# Designing a minibinder against 2-phospho-L-lactate guanylyltransferase

An arginine sits beside a proline in a loop of this target, a 2-phospho-L-lactate guanylyltransferase from Pseudomonadota. The site around it includes helical surfaces and another loop bearing aspartates. Every complex described here is a model, and every binding outcome is a prediction drawn from such models, not a measurement.

Target sequence: MTVSAFVPIKKFSSSKERLSNVLDSIDRSKLAEQMAKHTIKTLFDSNICDSITIVTNDKDLRFINTVSYFTELPLNQALHEAIASKPDHDITLVMHADLPRINEKDLQKFKDSFTKTKISIISDLHKIGTNCLMYDSSLNFNLKFGEDSYALFIKEFESNELMHQEICLPSLQDDLDSEEDYFKLNQYING

Starting binder: MSEESEEEEFREMFREMLREFREFVRDNPDFFGGGEEGREEVFLWFIAWFLLFLRRFEVRRRERQ

Predicted starting complex, target first:
């Protein structure tokens, strides 16, 4: 069975700050890029997938051992288009690139837990968002990444009578959206 | 929970985060070369691990309330 991975990555934006503070000394774009490199390298080294496609709105974004799919469509539509464009694959894996604690052992556990009869889903730490999704590529349902995606995916699966299972692997539930987390930290410090 | 008890939990979780971060640096030498670039990378990754620690501490606080 062939596993095709799709990793959505938006263009890394350069932040131009009007005000200086301690948080502004952190190169947030560089950290996000380093996390994406680490996530993708770890995913490749784990050998759980046969291909990795970067789904991105940045024409110039490249990672070693991947293929880039350029699109300016919104996230879920972009993923649907990229997945549909990939010839013959048995299993679809969607994974975000902001998983700083990702490791090969837990990726192998995630792969080993998969069955073609169930969609495997890994939430974020708060069980609000969705970090990983693995499913039989022949299944037909709408991708629900974005705000409150975990609950939206469960609702989508149930309304389509699709069996699913939540996989709990802390290293894959630890995501870091550097811009959102920096915003929250900044509000805490300055609020 | 008392303010002193919450502060102690924070310190314990922070010490654990530091231990794990040192192991991460040791286990990922490709990210942590020498010189100025290596120091910047250690700083950036420490910030990432610290932010993850704050989120986990906040989760545990909410679950106790």
């Amino acid at each position: 069975m062939t596993v095709s991975a799709f990793v959505p990555i938006k263009k890394f934006s350069s932040s131009k700050e009007r005000l200086s503070n301690v948080l502004d000394s952190i190169d947030r774009s560089k950290l996000a890029e380093q996390m994406a490199k680490h996530t993708i390298k770890t995913l490749f080294d784990s050998n759980i997938c046969d291909s990795i496609t970067i789904v991105t709105n940045d024409k110039d974004l490249r990672f070693i051992n991947t293929v880039s799919y350029f699109t300016e469509l919104p996230l879920n539509q972009a993923l649907h288009e990229a997945i549909a464009s990939k010839p013959d694959h048995d299993i679809t894996l969607v994974m975000h690139a902001d998983l700083p604690r990702i490791n090969e052992k837990d990726l192998q556990k995630f792969k080993d837990s998969f069955t073609k009869t169930k969609i495997s889903i890994i939430s974020d730490l708060h069980k609000i968002g969705t970090n990983c999704l693995m499913y039989d590529s022949s299944l037909n349902f709408n991708l629900k990444f974005g705000e409150d995606s975990y609950a939206l995916f469960i609702k989508e699966f149930e309304s389509n009578e699709l069996m699913h299972q939540e996989i709990c692997l802390p290293s894959l539930q630890d995501d870091l959206d550097s811009e959102e987390d920096y915003f929250k930290l900044n509000q805490y410090i300055n609020g | 929970m008392s303010e002193e008890s919450e502060e102690e939990e924070f310190r314990e979780m922070f010490r654990e985060m530091l231990r794990e971060f040192r192991e991460f640096v040791r286990d990922n030498p490709d990210f942590f070369g020498g010189g100025e670039e290596g120091r910047e990378e250690v700083f950036l990754w420490f910030i990432a691990w610290f932010l993850l620690f704050l989120r986990r501490f906040e989760v545990r606080r909410r679950e106790r309330q």

The binder has 65 residues in two helices joined by a loop, and the second helix makes most of the contacts. Each mutant is made from the best design so far, called the reference, and compared with it.

## Arg55→Val

Q: Binder Arg55, in the second helix, forms salt bridges with target Asp175 and Asp181 and a hydrogen bond to the Asp175 backbone. What happens with valine here?

A: Computed binding goes down, and the reference stays. The mutant has no reliably modelled pose, so its contacts cannot be read. Valine is short and uncharged, and probably leaves the aspartates without a partner.

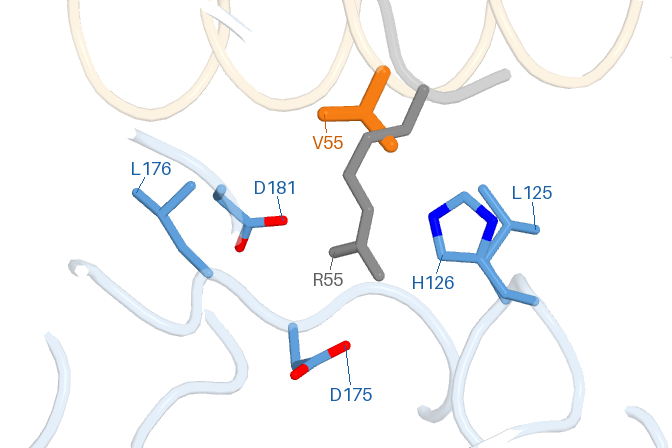
Arg55→Val near target Asp175 and Asp181, with the old side chain in gray, the new one in orange and target residues in blue. Each close-up shows one of several predicted models, with close polar atoms joined by dashes; the description keeps to bonds found in a majority of the models.

## Arg62→Lys

Q: Near the end of the second helix, binder Arg62 only grazes target His126. How does lysine compare?

A: The mutant scores level with the reference and is not kept. Lys62 makes no lasting contact with the target, suggesting that the original touch contributes little.

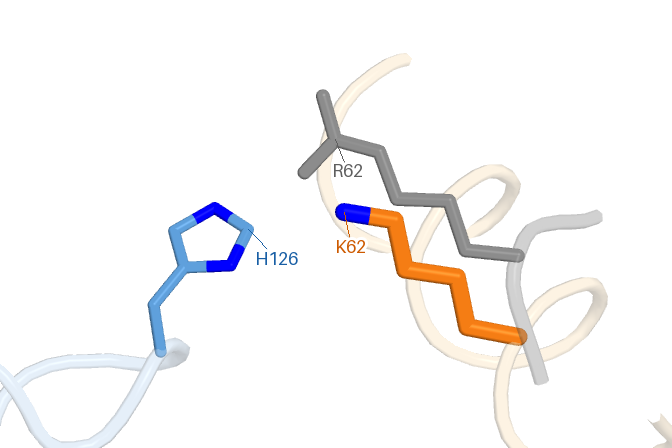
Arg62→Lys beside target His126.

## Arg55→Lys

Q: What if binder Arg55, the partner of target Asp175 and Asp181, becomes lysine?

A: This is a predicted gain, and the mutant becomes the reference. Lys55 keeps the Asp175 backbone hydrogen bond and the Asp181 salt bridge, and also packs against Asp181. In this model the Asp175 salt bridge disappears, as does binder Leu51's contact with target Tyr182. Together with the valine result, this suggests a need for a long, positive side chain, though the contacts do not show clearly why lysine beats arginine.

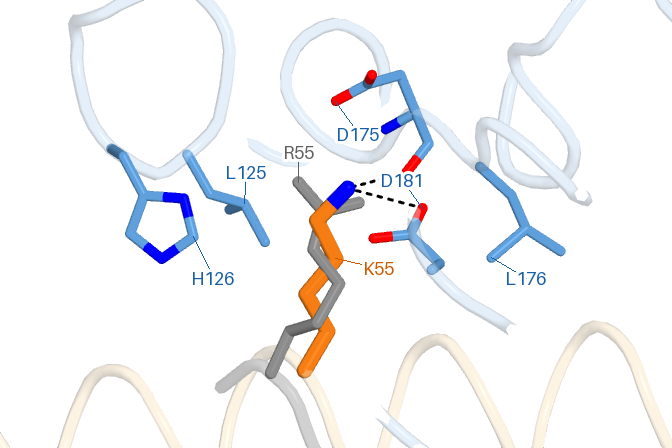
Arg55→Lys near target Asp175, Leu176 and Asp181.

## Glu41→Ile and Leu52→Ile

Q: In the second helix, binder Glu41 brushes target Gln34, while Leu52 rests against Pro100, Arg101, Asp174 and Leu176. What follows when both become isoleucine?

A: The mutant scores above the reference and replaces it. Ile41 packs against target Lys30. Ile52 keeps its neighbours except Leu176, and binder Val59 loses contact with target His126. Added nonpolar packing along the lysine's hydrocarbon stem may help, but neither substitution is tested alone, so the credit cannot be divided.

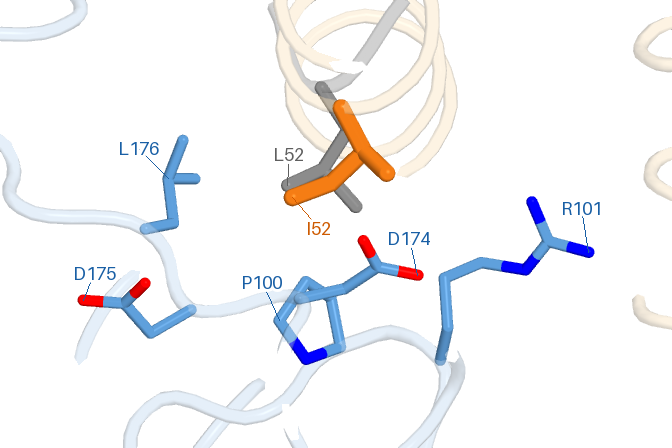
Leu52→Ile among target Pro100, Arg101, Asp174 and Leu176.

## Trp49→Glu

Q: Binder Trp49, midway along the second helix, lies against target Arg101. What does glutamate do in its place?

A: Computed binding is essentially unchanged, so Trp49 stays. Glu49 forms a salt bridge with Arg101. Binder Ile52 loses touch with that arginine, while Ile41, Phe43 and Leu44 gain contacts with target Gln34, Ile26 and Leu31, respectively. Charge pairing and these shifts may roughly offset the lost ring.

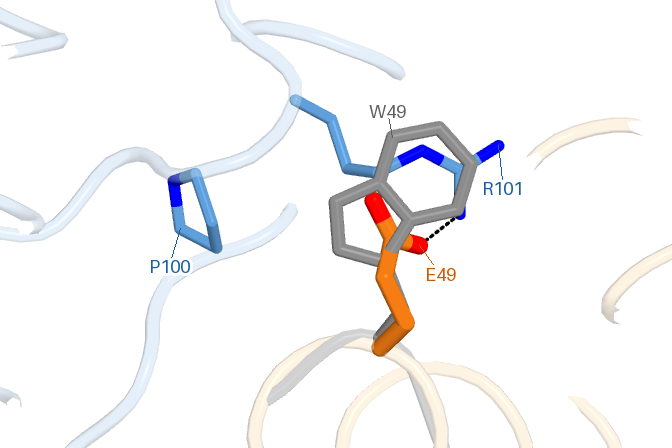
Trp49→Glu beside target Pro100 and Arg101.

## Trp45→Phe

Q: Binder Trp45, in the second helix, nestles among target Gln34, Met35, His38 and Pro100 and hydrogen-bonds to Gln34. How does phenylalanine fare?

A: It is predicted to bind better, and the mutant becomes the reference. Phe45 gives up the hydrogen bond but packs against the same residues. Binder Asn28 gains a hydrogen bond to target His38, Ile41 packs against Gln34, and Ala48 reaches Pro100. The smaller ring may let the surrounding surfaces settle closer together.

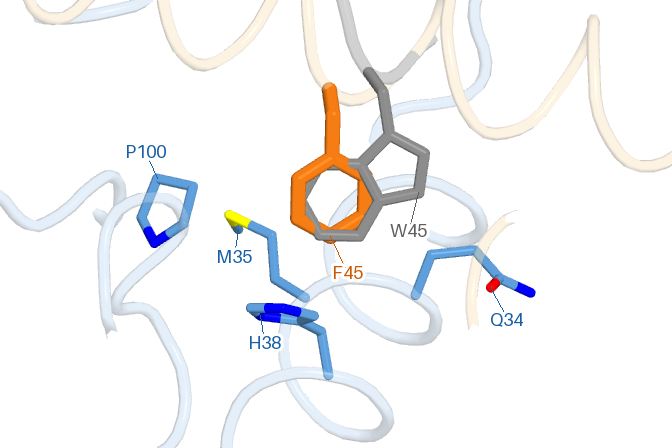
Trp45→Phe among target Gln34, Met35, His38 and Pro100.

## Trp49→Leu

Q: In the current reference, binder Trp49 covers target Pro100 and Arg101 and hydrogen-bonds to the Pro100 backbone. What is the effect of leucine?

A: The mutant scores far below the reference and is dropped. Leu49 scarcely reaches Arg101. Binder Glu20 gains packing against that arginine, but Asn28, Phe31 and Phe45 lose contacts with target His38, Lys41 and Pro100, respectively. Leucine offers no broad ring, side-chain hydrogen bond or negative charge, so being hydrophobic is apparently not enough here.

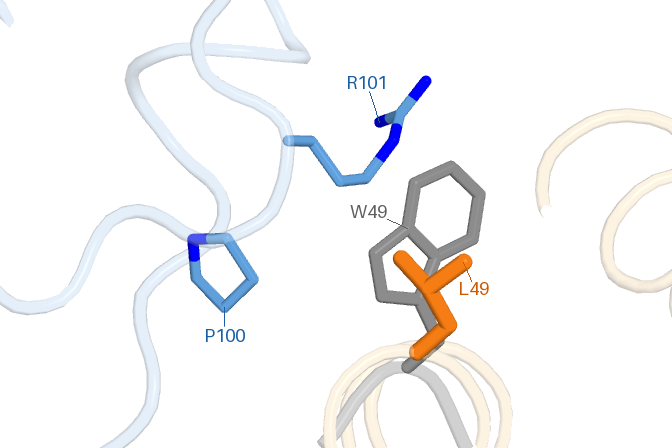
Trp49→Leu beside target Pro100 and Arg101.

## Phe31→Tyr and Leu51→Glu

Q: Binder Phe31, in the loop, touches target Lys37, His38 and Lys41. Leu51, in the second helix, touches Leu176, Tyr182 and Leu185. What if they become tyrosine and glutamate, respectively?

A: The result is a predicted loss, and neither is kept. Tyr31 hydrogen-bonds to His38 but leaves Lys37. Glu51 forms a salt bridge with target Arg28 and leaves Tyr182, while still lying against both leucines. Binder Ala48 gains target Met35, but Phe45 loses Pro100, and the hydrogen bonds from Asn28 and Trp49 vanish. Placing a charge against leucines is a plausible cost, though either substitution could be responsible.

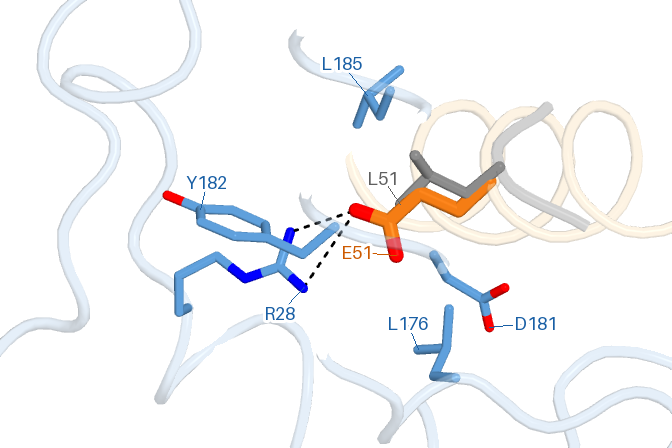
Leu51→Glu near target Arg28, Leu176, Tyr182 and Leu185.

## Glu7→Arg

Q: Binder Glu7, early in the first helix, has no regular contact with the target. Does reversing its charge matter?

A: The mutant scores about the same, and the reference stays. Arg7 also finds no steady partner, probably because it lies too far from the target.

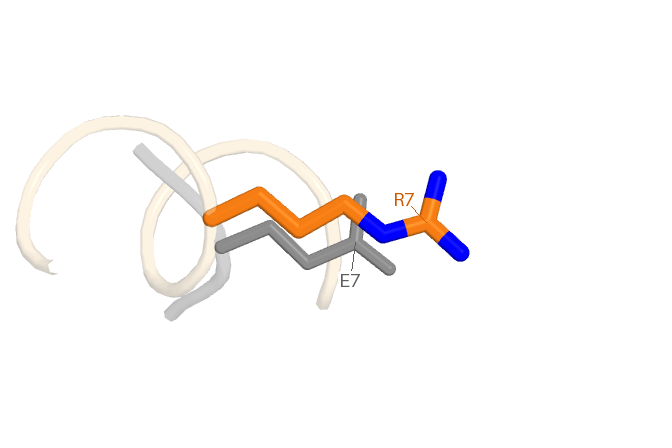
Glu7→Arg, with no target residue close enough to be drawn.

## Glu12→Arg

Q: Binder Glu12, further along the first helix, also lacks a steady target contact. What does arginine do here?

A: Computed binding holds steady, and Glu12 is retained. Arg12 stays clear of the interface, which likely explains the indifference to its charge.

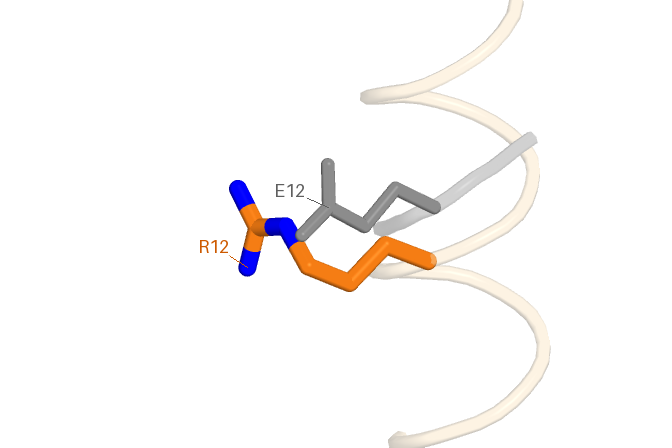
Glu12→Arg, with no target residue near enough to show.

## Glu12→Arg and Phe24→Met

Q: Binder Glu12 lies off the interface, whereas Phe24, in the same helix, leans on target His38. How does the pairing of Arg12 and Met24 perform?

A: There is no clear predicted gain or loss, and the reference stands. Arg12 remains unengaged and Met24 only skims His38, while binder Phe32 comes to pack against it, perhaps compensating. Binder Asn28 loses its His38 hydrogen bond, and Phe50 and Lys55 stop packing against target Leu185 and Asp181, respectively.

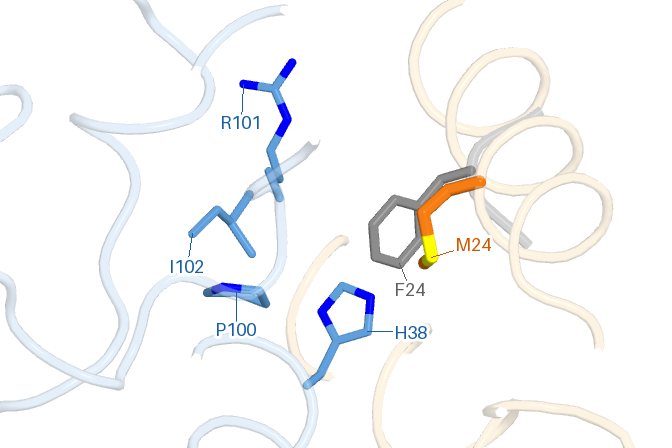
Phe24→Met near target His38, Pro100, Arg101 and Ile102.

## Trp49→Asp

Q: What happens when aspartate replaces binder Trp49, with its packing against target Pro100 and Arg101 and its hydrogen bond to the Pro100 backbone?

A: The mutant is predicted to bind worse and is set aside. Asp49 packs against Arg101 and forms a salt bridge with it, but leaves Pro100. Binder Asn28 and Phe31 lose their contacts with target His38 and Lys41, respectively. Charge pairing may recover part of what the ring supplies, which would explain a milder loss than with leucine. Glutamate's neutral result could reflect its longer reach, but it comes from an earlier reference containing Trp45.

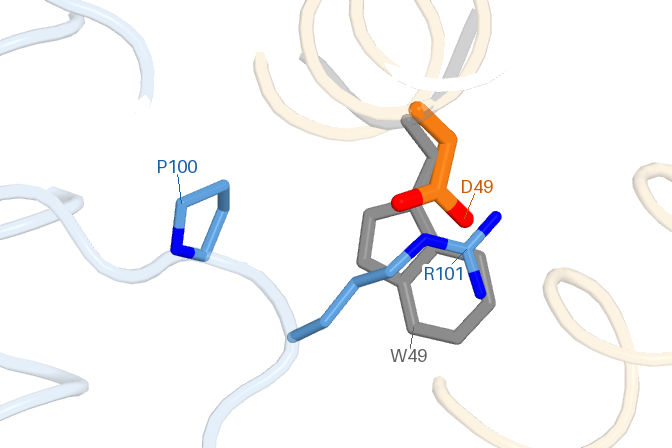
Trp49→Asp beside target Pro100 and Arg101.

## Ser5→Glu

Q: Binder Ser5, near the start of the first helix, makes no consistent target contact. What comes of glutamate there?

A: The mutant scores on a par with the reference and is not carried forward. Glu5 makes no such contact either, so its charge presumably has little to act on.

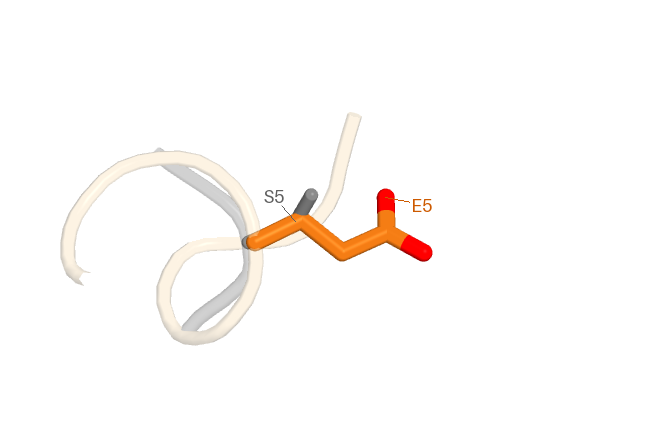
Ser5→Glu, with no target residue within drawing range.

## Phe24→Met

Q: Binder Phe24 rests on target His38. What does methionine do as the only substitution?

A: Predicted binding stays about where it is, and Phe24 remains. Met24 makes only a glancing contact with His38. Binder Asn28 loses its hydrogen bond to that histidine, while Asp30 gains a salt bridge with target Lys41. Neither the Phe24 ring nor the Asn28 bond appears essential.

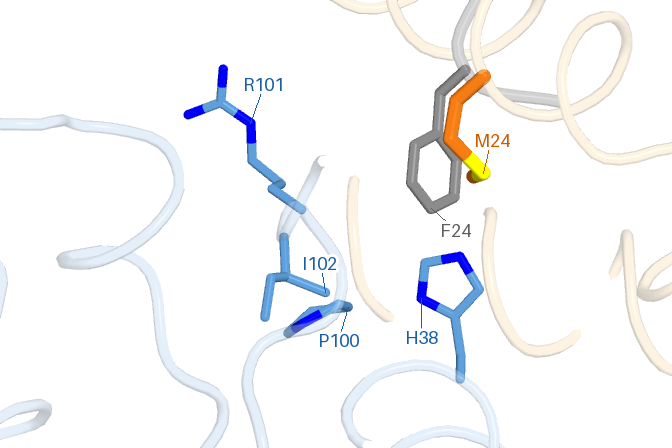
Phe24→Met alone, near target His38, Pro100, Arg101 and Ile102.

## Phe50→Arg

Q: Binder Phe50, in the second helix, sits against target Leu185. How does arginine do in that spot?

A: Computed binding goes down sharply, and the reference is retained. Arg50 only brushes target Ile189. Neighbouring binder Trp49 loses both its packing and its hydrogen bond with target Pro100, and Asn28 loses its bond to His38. A charge probably suits this nonpolar patch poorly, and the disturbance seems to spread along the interface.

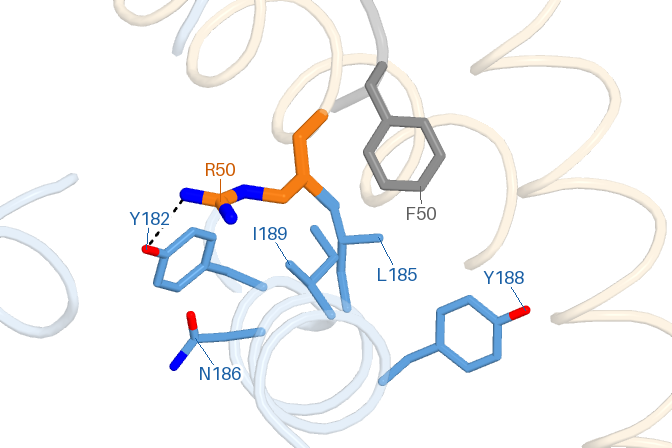
Phe50→Arg near target Tyr182, Leu185, Tyr188 and Ile189.

## Val59→Leu

Q: Binder Val59, late in the second helix, contacts target Leu125. What does the longer leucine do?

A: The mutant scores much like the reference, so Val59 stays. Leu59 reaches His126 as well as Leu125, while binder Phe50 loses touch with target Leu185. The changes may cancel, or both may be minor. Losing that Leu185 contact alone therefore seems insufficient to explain the Phe50→Arg result.

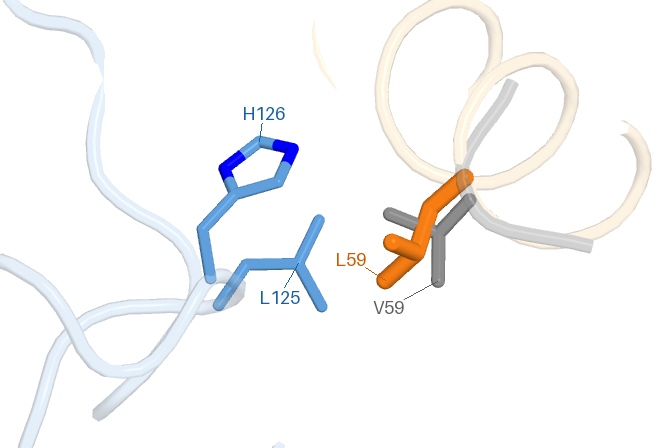
Val59→Leu beside target Leu125 and His126.

## The resulting design

The best design overall carries Glu41→Ile, Trp45→Phe, Leu52→Ile and Arg55→Lys. It is predicted to bind far better than the starting binder, and its interface is modelled with confidence.

Final binder: MSEESEEEEFREMFREMLREFREFVRDNPDFFGGGEEGREIVFLFFIAWFLIFLKRFEVRRRERQ

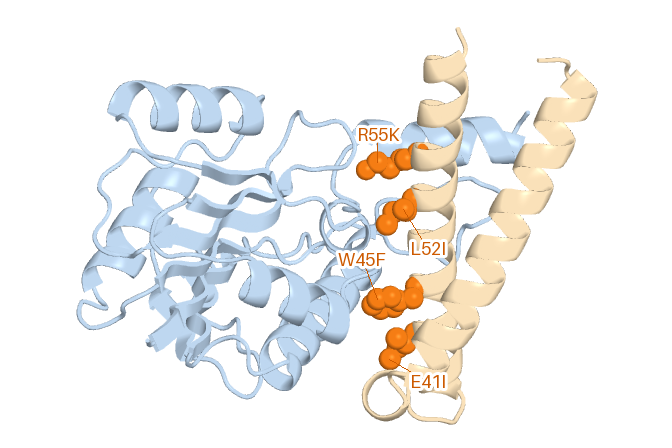
The whole final complex, with the target in pale blue, the binder in pale orange and the side chains that differ from the start as orange spheres.

## What this target wants from a binder

The predictions favor a second helix that combines nonpolar packing with a well-placed positive charge. At binder position 55, facing target Asp175 and Asp181, lysine does best of the residues tried. At 45, among target Gln34, Met35, His38 and Pro100, phenylalanine is preferred to tryptophan. At 49, tryptophan suits target Pro100 and Arg101, and only glutamate matches it, in an earlier reference. Position 50 favors phenylalanine over arginine beside target Leu185. Ile41 and Ile52 are favored as a pair, and nonpolar Leu51 is the safer choice against target Leu176, Tyr182 and Leu185.

The predictions argue against valine at binder position 55, leucine or aspartate at 49, arginine at 50, and Tyr31 combined with Glu51. The substitutions tried at 5, 7, 12, 24, 59 and 62 make little difference. A new salt bridge does not by itself bring a predicted gain, and seems least useful when it displaces good packing.